Engineer: The target is a T9SS type A sorting domain-containing protein from the Bacteroidota/Chlorobiota group, possibly just one domain of it.

Its sequence is: MMKKHFFPLLLCTLLAAAISAEASAQTALRSGTAVAPAEFSLEQNYPNPFNPSTTVAFSLPVAAQVSIKVSDILGREVATVLNAPRAAGKHTVQFSAGNLPSGLYFYKIVATAGANTFSETKRMILTK

The starting minibinder, 64 residues long, is: SMKTLHARIKYIAEKDGEISDRTFYNKTEIEDDPEIEEKMKKIVEDVIKGMNIKPESVEMSLED

The two are predicted to dock like this:
Amino acid sequence: MMKKHFFPLLLCTLLAAAISAEASAQTALRSGTAVAPAEFSLEQNYPNPFNPSTTVAFSLPVAAQVSIKVSDILGREVATVLNAPRAAGKHTVQFSAGNLPSGLYFYKIVATAGANTFSETKRMILTK
Amino acid sequence: SMKTLHARIKYIAEKDGEISDRTFYNKTEIEDDPEIEEKMKKIVEDVIKGMNIKPESVEMSLED
């Protein structure tokens, strides 16, 4: 017996339920007073320009596997800032430039939560 | 039979004078029947409405 797929309304409910069924974050929301962010986001690093360290902040409405990577102006990946699961909420991670030269860099978040993937890219300026 | 609908929605966010490009990707299993194209359109429309965004582009594809 083939499993029946959903009408559009049921698929919308499953999309909402899949967002809701990324649900360890939603269970945590119901059990506490903390309000999870309404949407995925990547914040501008601070300080910017930076030398040699900066803080990258991001928001997750649900728990997700998070990757934050830094690229140079040629699109070459030069660093990984974060690659780990994170709970729903606001997060910060510190990035240190190491031996990277002064210049313009891009940092990109990729957050994967079940059937959903969010990404956002921002610029940062290293001034040594 | 089941197919996977891949939907990639690109949009622009502005916060504190900073402009950034965002991409939201969703995959959904969908039944392959005569109404599949209308269902695909409805699914993506509902996601866009639920996110309250103005998409810059929408890309859809089906995978077996």

Where do they meet?

Analyst: Mainly along target residues A115 to K122. The binder's second strand pairs with this stretch through backbone hydrogen bonds from T23, Y25 and K27, while its S20, R22, F24 and N26 add side-chain contacts. All structures and binding outcomes here are predictions, with no experimental measurements behind them.

Engineer: The starting design is our baseline, then. What does the mutation Y11I do?

Analyst: Binder Y11, in the first strand, only grazes target F118. With isoleucine, predicted binding is sharply reduced, and no reliable docking emerges. So faint a contact hardly explains the loss; the ring may instead support the binder's own fold.

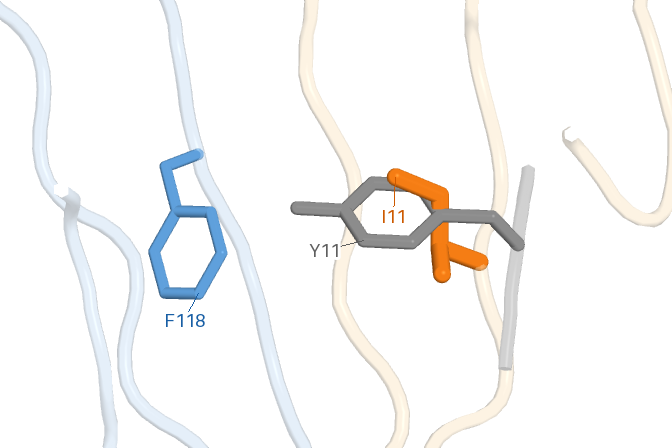
Binder mutation Y11I near target F118, with the old side chain gray, the new one orange and target residues blue. Each close-up shows one of several predicted models, with close polar atoms joined by dashes; the description keeps to bonds found in a majority of the models.

Engineer: What about E31Y with D46Y?

Analyst: Neither E31 in the binder's second strand nor D46 in its helix has a lasting target contact. The candidate underperforms in silico, and its placement is uncertain. The contacts offer no explanation.

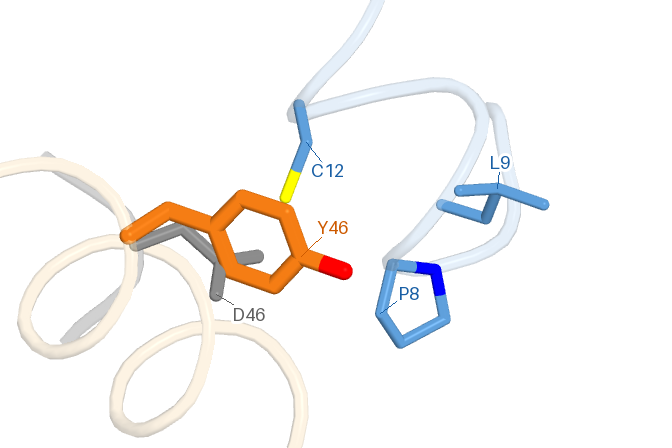
Binder mutation D46Y with target P8, L9 and C12.

Engineer: And A13L together with E18K?

Analyst: Binder A13, in the first strand, brushes target E120, and binder E18, in the second, brushes target Q44 and K122. The pair is expected to hurt badly, leaving no dependable model of the complex. Leucine might crowd the site, or lysine might repel target K122, but their effects cannot be separated.

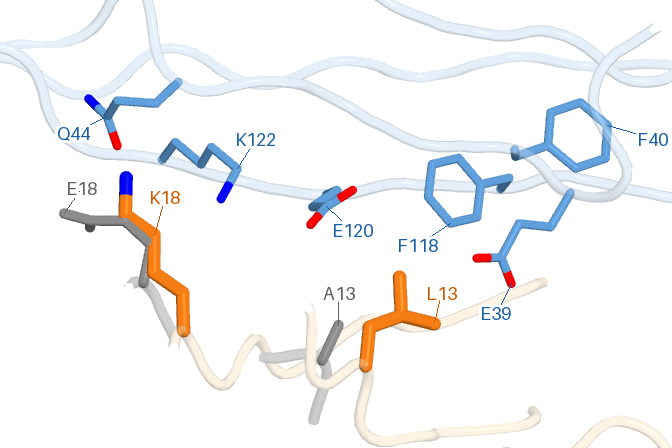
Binder mutations A13L and E18K with target residues including Q44, F118, E120 and K122.

Engineer: Suppose the second strand takes R22F and Y25F.

Analyst: Binder R22 forms salt bridges with target E39 and E120 and lies against S41 and F118. Binder Y25 rests on target T117 and pairs with its backbone. This candidate is predicted to destabilize the complex severely, and it has no clear binding position. Phenylalanine cannot balance two acidic neighbors, so losing the arginine is the likelier cause, though Y25F may contribute.

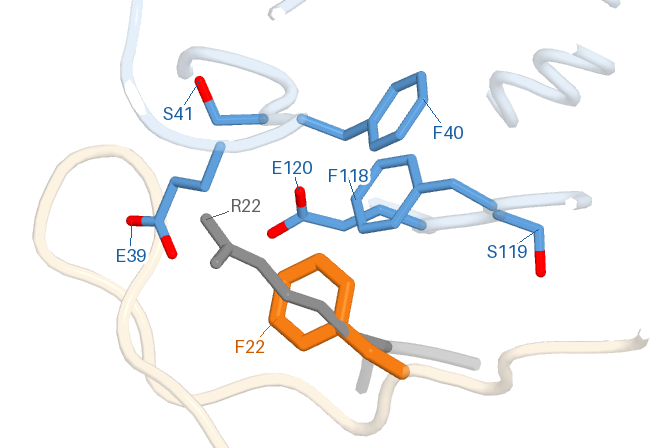
Binder mutation R22F with target residues including E39, S41, F118 and E120.

Engineer: How does I12L with Y25V fare?

Analyst: Binder I12, in the first strand, has no regular target partner, while Y25 has those contacts with target T117. Predicted binding is improved, and both mutations enter the baseline. The binder docks differently, with L12 still off the interface. V25 keeps the backbone hydrogen bond to target T117 without the side-chain packing. Valine favors strand geometry, which may suit the pairing, but either mutation could be responsible.

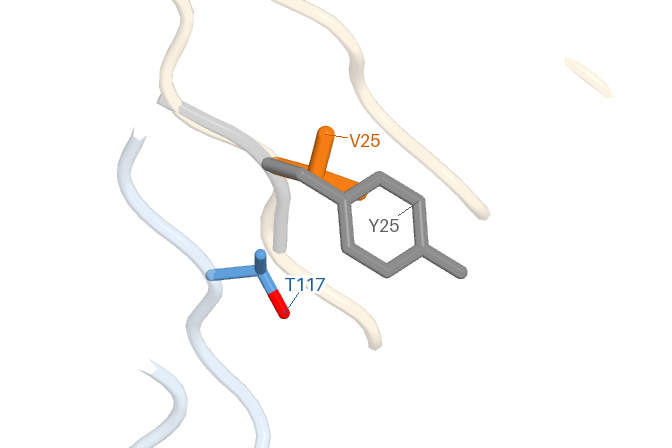
Binder mutation Y25V beside target T117.

Engineer: What if L12I restores the isoleucine, alongside S61Y?

Analyst: Binder L12 has no steady target contact, and S61, in the third strand, sits against target K4. The modelled interface deteriorates, so the baseline stands. Y61 still meets K4, I12 gains no partner, and the binder shifts, its S20 picking up a hydrogen bond to target K122. These contacts do not explain the decline, and an extra hydrogen bond evidently guarantees nothing.

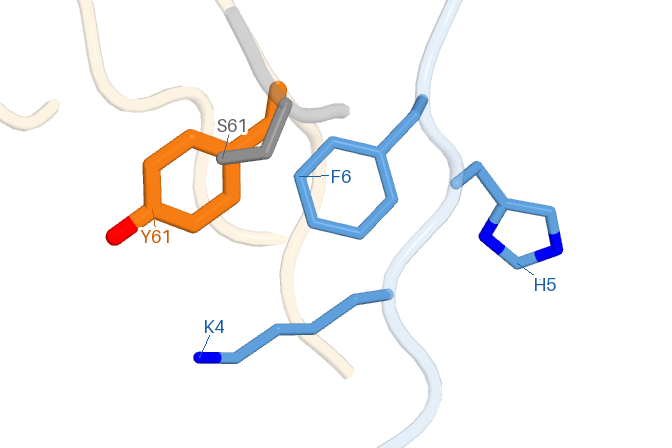
Binder mutation S61Y with target K4, H5 and F6.

Engineer: What happens with A13S and T28L?

Analyst: Binder A13 just reaches target E120, and binder T28, in the second strand, holds no target residue. Predicted binding is greatly reduced, with no trustworthy placement. Little direct contact is at stake, so a disturbance of the binder's sheet is one possibility.

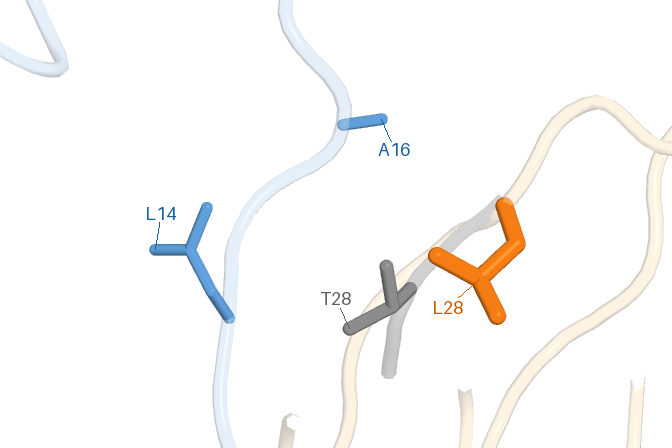
Binder mutation T28L with target L14 and A16.

Engineer: And F24V on its own?

Analyst: Binder F24, midway along the pairing strand, lies against target F40 and N116. The candidate outperforms the baseline by a wide margin in silico and replaces it. V24 nestles against target N116 and F118, and the binder shifts so that M51, in its helix, reaches target F40 and N116. Here the gain belongs to a single mutation. The smaller, strand-favoring side chain probably fits better between the target's aromatic rings and lets the helix approach.

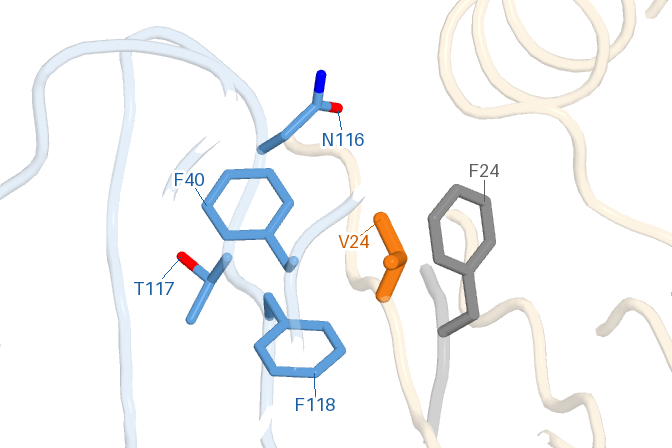
Binder mutation F24V with target F40, N116, T117 and F118.

Engineer: What comes of replacing two lysines, with K27I and K49I?

Analyst: Binder K27 pairs with the backbone of target A115, while K49, in the binder's helix, has no persistent contact. Predicted binding is essentially unchanged, and neither mutation is kept. In a shifted arrangement, I27 retains the backbone bond, I49 skims target I19, and binder M51 leaves target N116. A bond made by the backbone plausibly tolerates a different side chain.

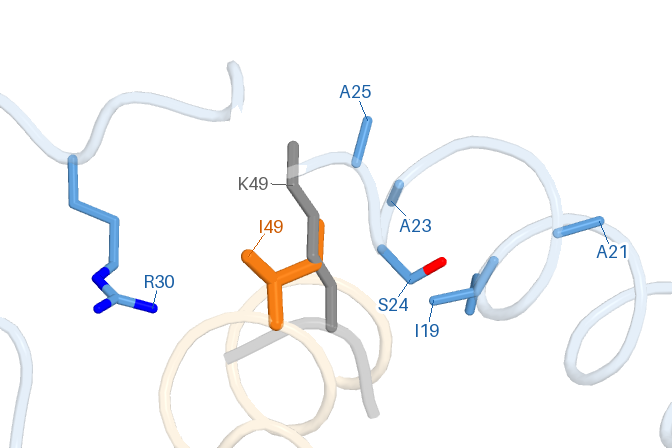
Binder mutation K49I with target residues including I19, A23 and R30.

Engineer: How about K15R?

Analyst: Binder K15, in the first strand, forms a salt bridge with target E43. The candidate performs about level with the baseline in silico, so lysine stays. Arginine preserves the bridge, leans on E43 and hydrogen-bonds to target S41, while binder M51 loses target N116. The positive charge that both residues share may be all this spot can use.

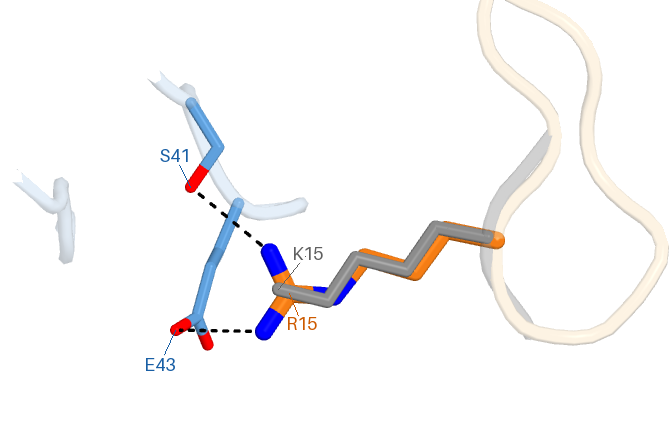
Binder mutation K15R with target S41 and E43.

Engineer: What does N52G do?

Analyst: N52 lies in the loop after the binder's helix, without a stable target contact. Glycine is predicted to destabilize the complex strongly, and the docking becomes uncertain. Interface contacts cannot account for that. Perhaps a more flexible loop positions the helix less well.

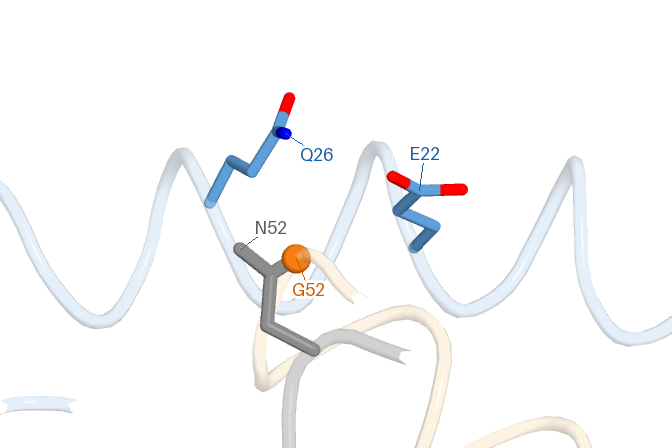
Binder mutation N52G with target E22 and Q26.

Engineer: And D21E combined with V24Y?

Analyst: Binder D21, in the second strand, lightly touches target S119, E120 and T121, and binder V24 sits against target N116 and F118. The modelled interface deteriorates markedly. E21 only grazes target E120, while Y24 contacts target F40, N116 and F118 and hydrogen-bonds to N116. The binder shifts, however: its M51 loses both target partners, and its K27 trades backbone pairing with target A115 for packing there and a bond to N116. A large ring at position 24 probably displaces the binder, consistent with F24V, though D21E may share the blame.

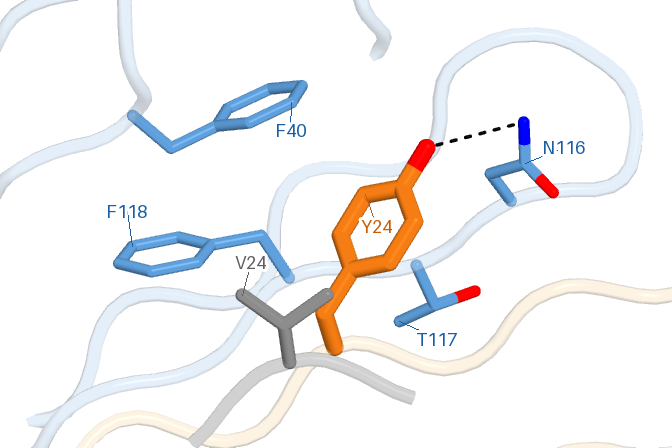
Binder mutation V24Y with target F40, N116, T117 and F118.

Engineer: What about N26G with S57R?

Analyst: Binder N26, in the pairing strand, hydrogen-bonds to target N116, whereas S57, in the binder's third strand, has no consistent partner. The candidate underperforms heavily in silico and cannot be placed reliably. Glycine removes the amide side chain and tends to loosen strands, a plausible cause, although S57R is not ruled out.

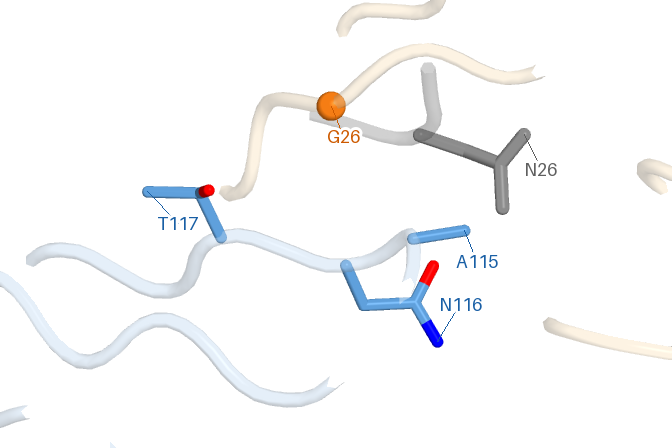
Binder mutation N26G with target A115, N116 and T117.

Engineer: Within the binder's helix, what do M40L and K41H do?

Analyst: Neither original residue steadily touches the target in this baseline. Together the mutations are expected to hurt. Their replacements make no lasting contact either, and binder M51 loses target N116. That also happens in candidates with unchanged predicted binding, so the cause remains unclear.

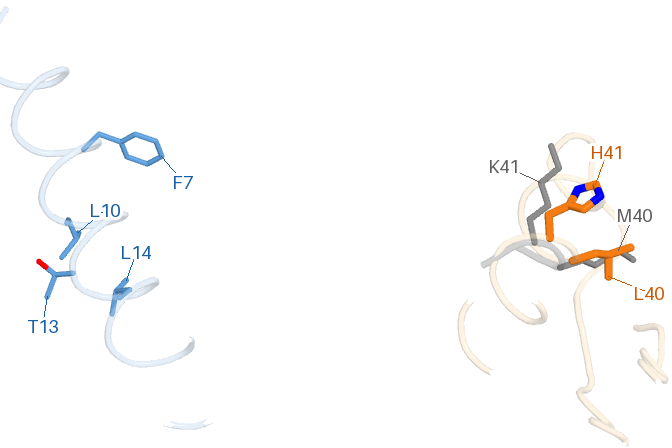
Binder mutations M40L and K41H with target F7, L10, T13 and L14.

Engineer: How does D21Y with G50S turn out?

Analyst: Binder D21 has only its glancing contacts with target S119, E120 and T121, and G50, in the binder's helix, has none that persist. The pair is predicted to stabilize the complex, and both join the baseline. Y21 touches the same residues just as lightly, and S50 finds no partner. Binder S20 gains a hydrogen bond to target K122, while binder M51 loses target N116. Tyrosine suits strands better than aspartate, and serine is less flexible than glycine, so either might help by firming up the binder.

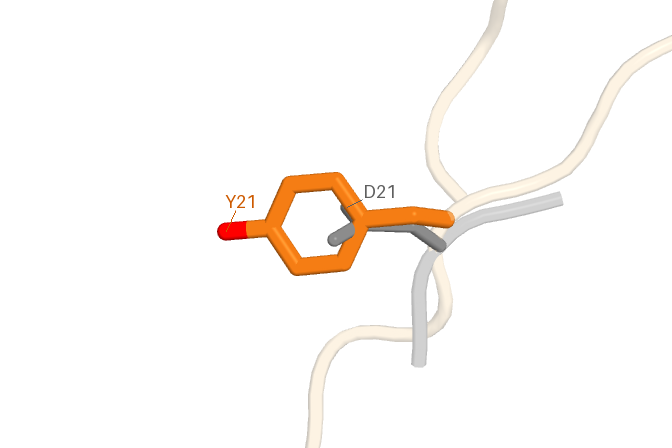
Binder mutation D21Y, with no target residue near enough to be drawn.

Engineer: What follows from S20G and E37H?

Analyst: Binder S20, in the second strand, now hydrogen-bonds to target E120 and K122, while E37, in the binder's helix, lacks a steady contact. Predicted binding is much reduced, and no convincing complex emerges. Losing the serine hydroxyl and loosening the strand is the readier explanation, but E37H could matter too.

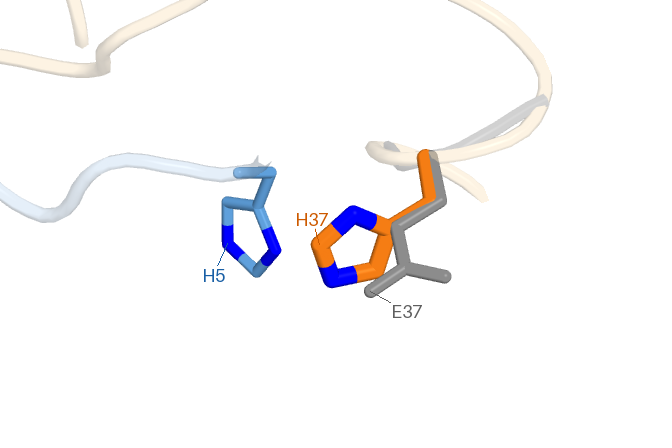
Binder mutation E37H near target H5.

Engineer: And V24K with I48W?

Analyst: Binder V24 fits against target N116 and F118, and I48, in the binder's helix, against target L15 and I19. This pair is expected to hurt considerably, and the binder's position is left unresolved. Lysine may bring a charge into a snug, largely nonpolar spot, and tryptophan may be too bulky against the target's helix. Either could suffice.

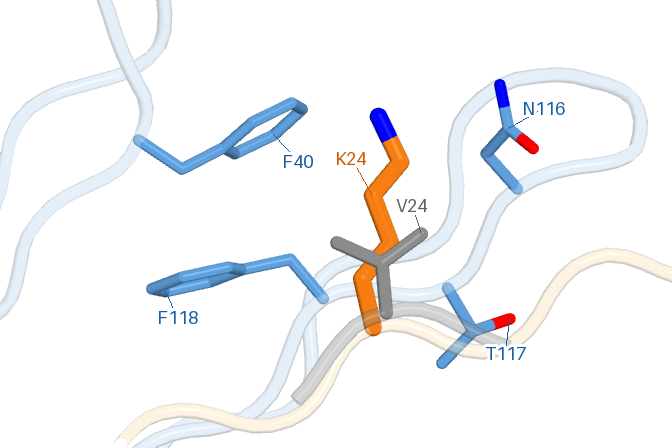
Binder mutation V24K with target F40, N116, T117 and F118.

Engineer: Which design comes out best overall?

Analyst: The one carrying I12L, D21Y, F24V, Y25V and G50S. It far outperforms the starting design in silico, and its interface is predicted with confidence.

Its sequence is: SMKTLHARIKYLAEKDGEISYRTVVNKTEIEDDPEIEEKMKKIVEDVIKSMNIKPESVEMSLED

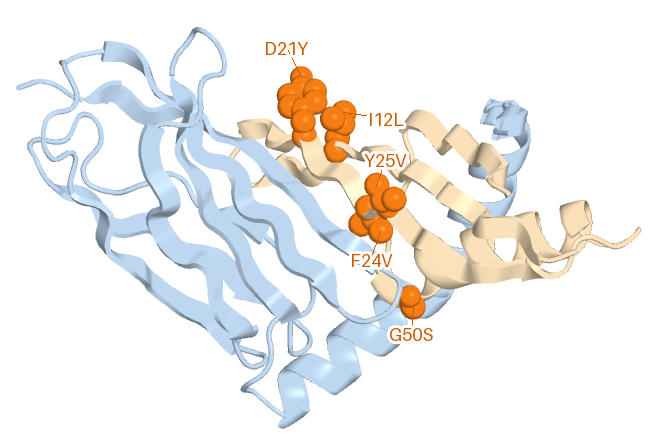
The whole final complex, with the target pale blue, the binder pale orange and side chains that differ from the start as orange spheres.

Engineer: So what does this target want from a binder?

Analyst: The predictions favor a paired strand, with binder positions 23, 25 and 27 bonding to the backbone of target S119, T117 and A115. The clearest side-chain preference is for a compact, nonpolar residue at binder position 24, where valine meets target N116 and F118 and seems to leave room for binder M51 on target F40. Around it, the favored design has arginine at 22 for target E39 and E120, serine at 20 for target E120 and K122, and asparagine at 26 for target N116, although the evidence for those three comes from paired mutations.

The modelled interface also extends beyond that strand. The binder's helix sets the aliphatic I48 against target L15 and I19, and its third strand runs along the target's N-terminus, with binder L62 pairing with target K3 and binder M60 resting on target F7.

The predictions argue against aromatic bulk, and probably charge, at position 24, and against glycine in the pairing strand. They also favor keeping binder Y11 and N52, which appear to matter despite having little or no contact with the target.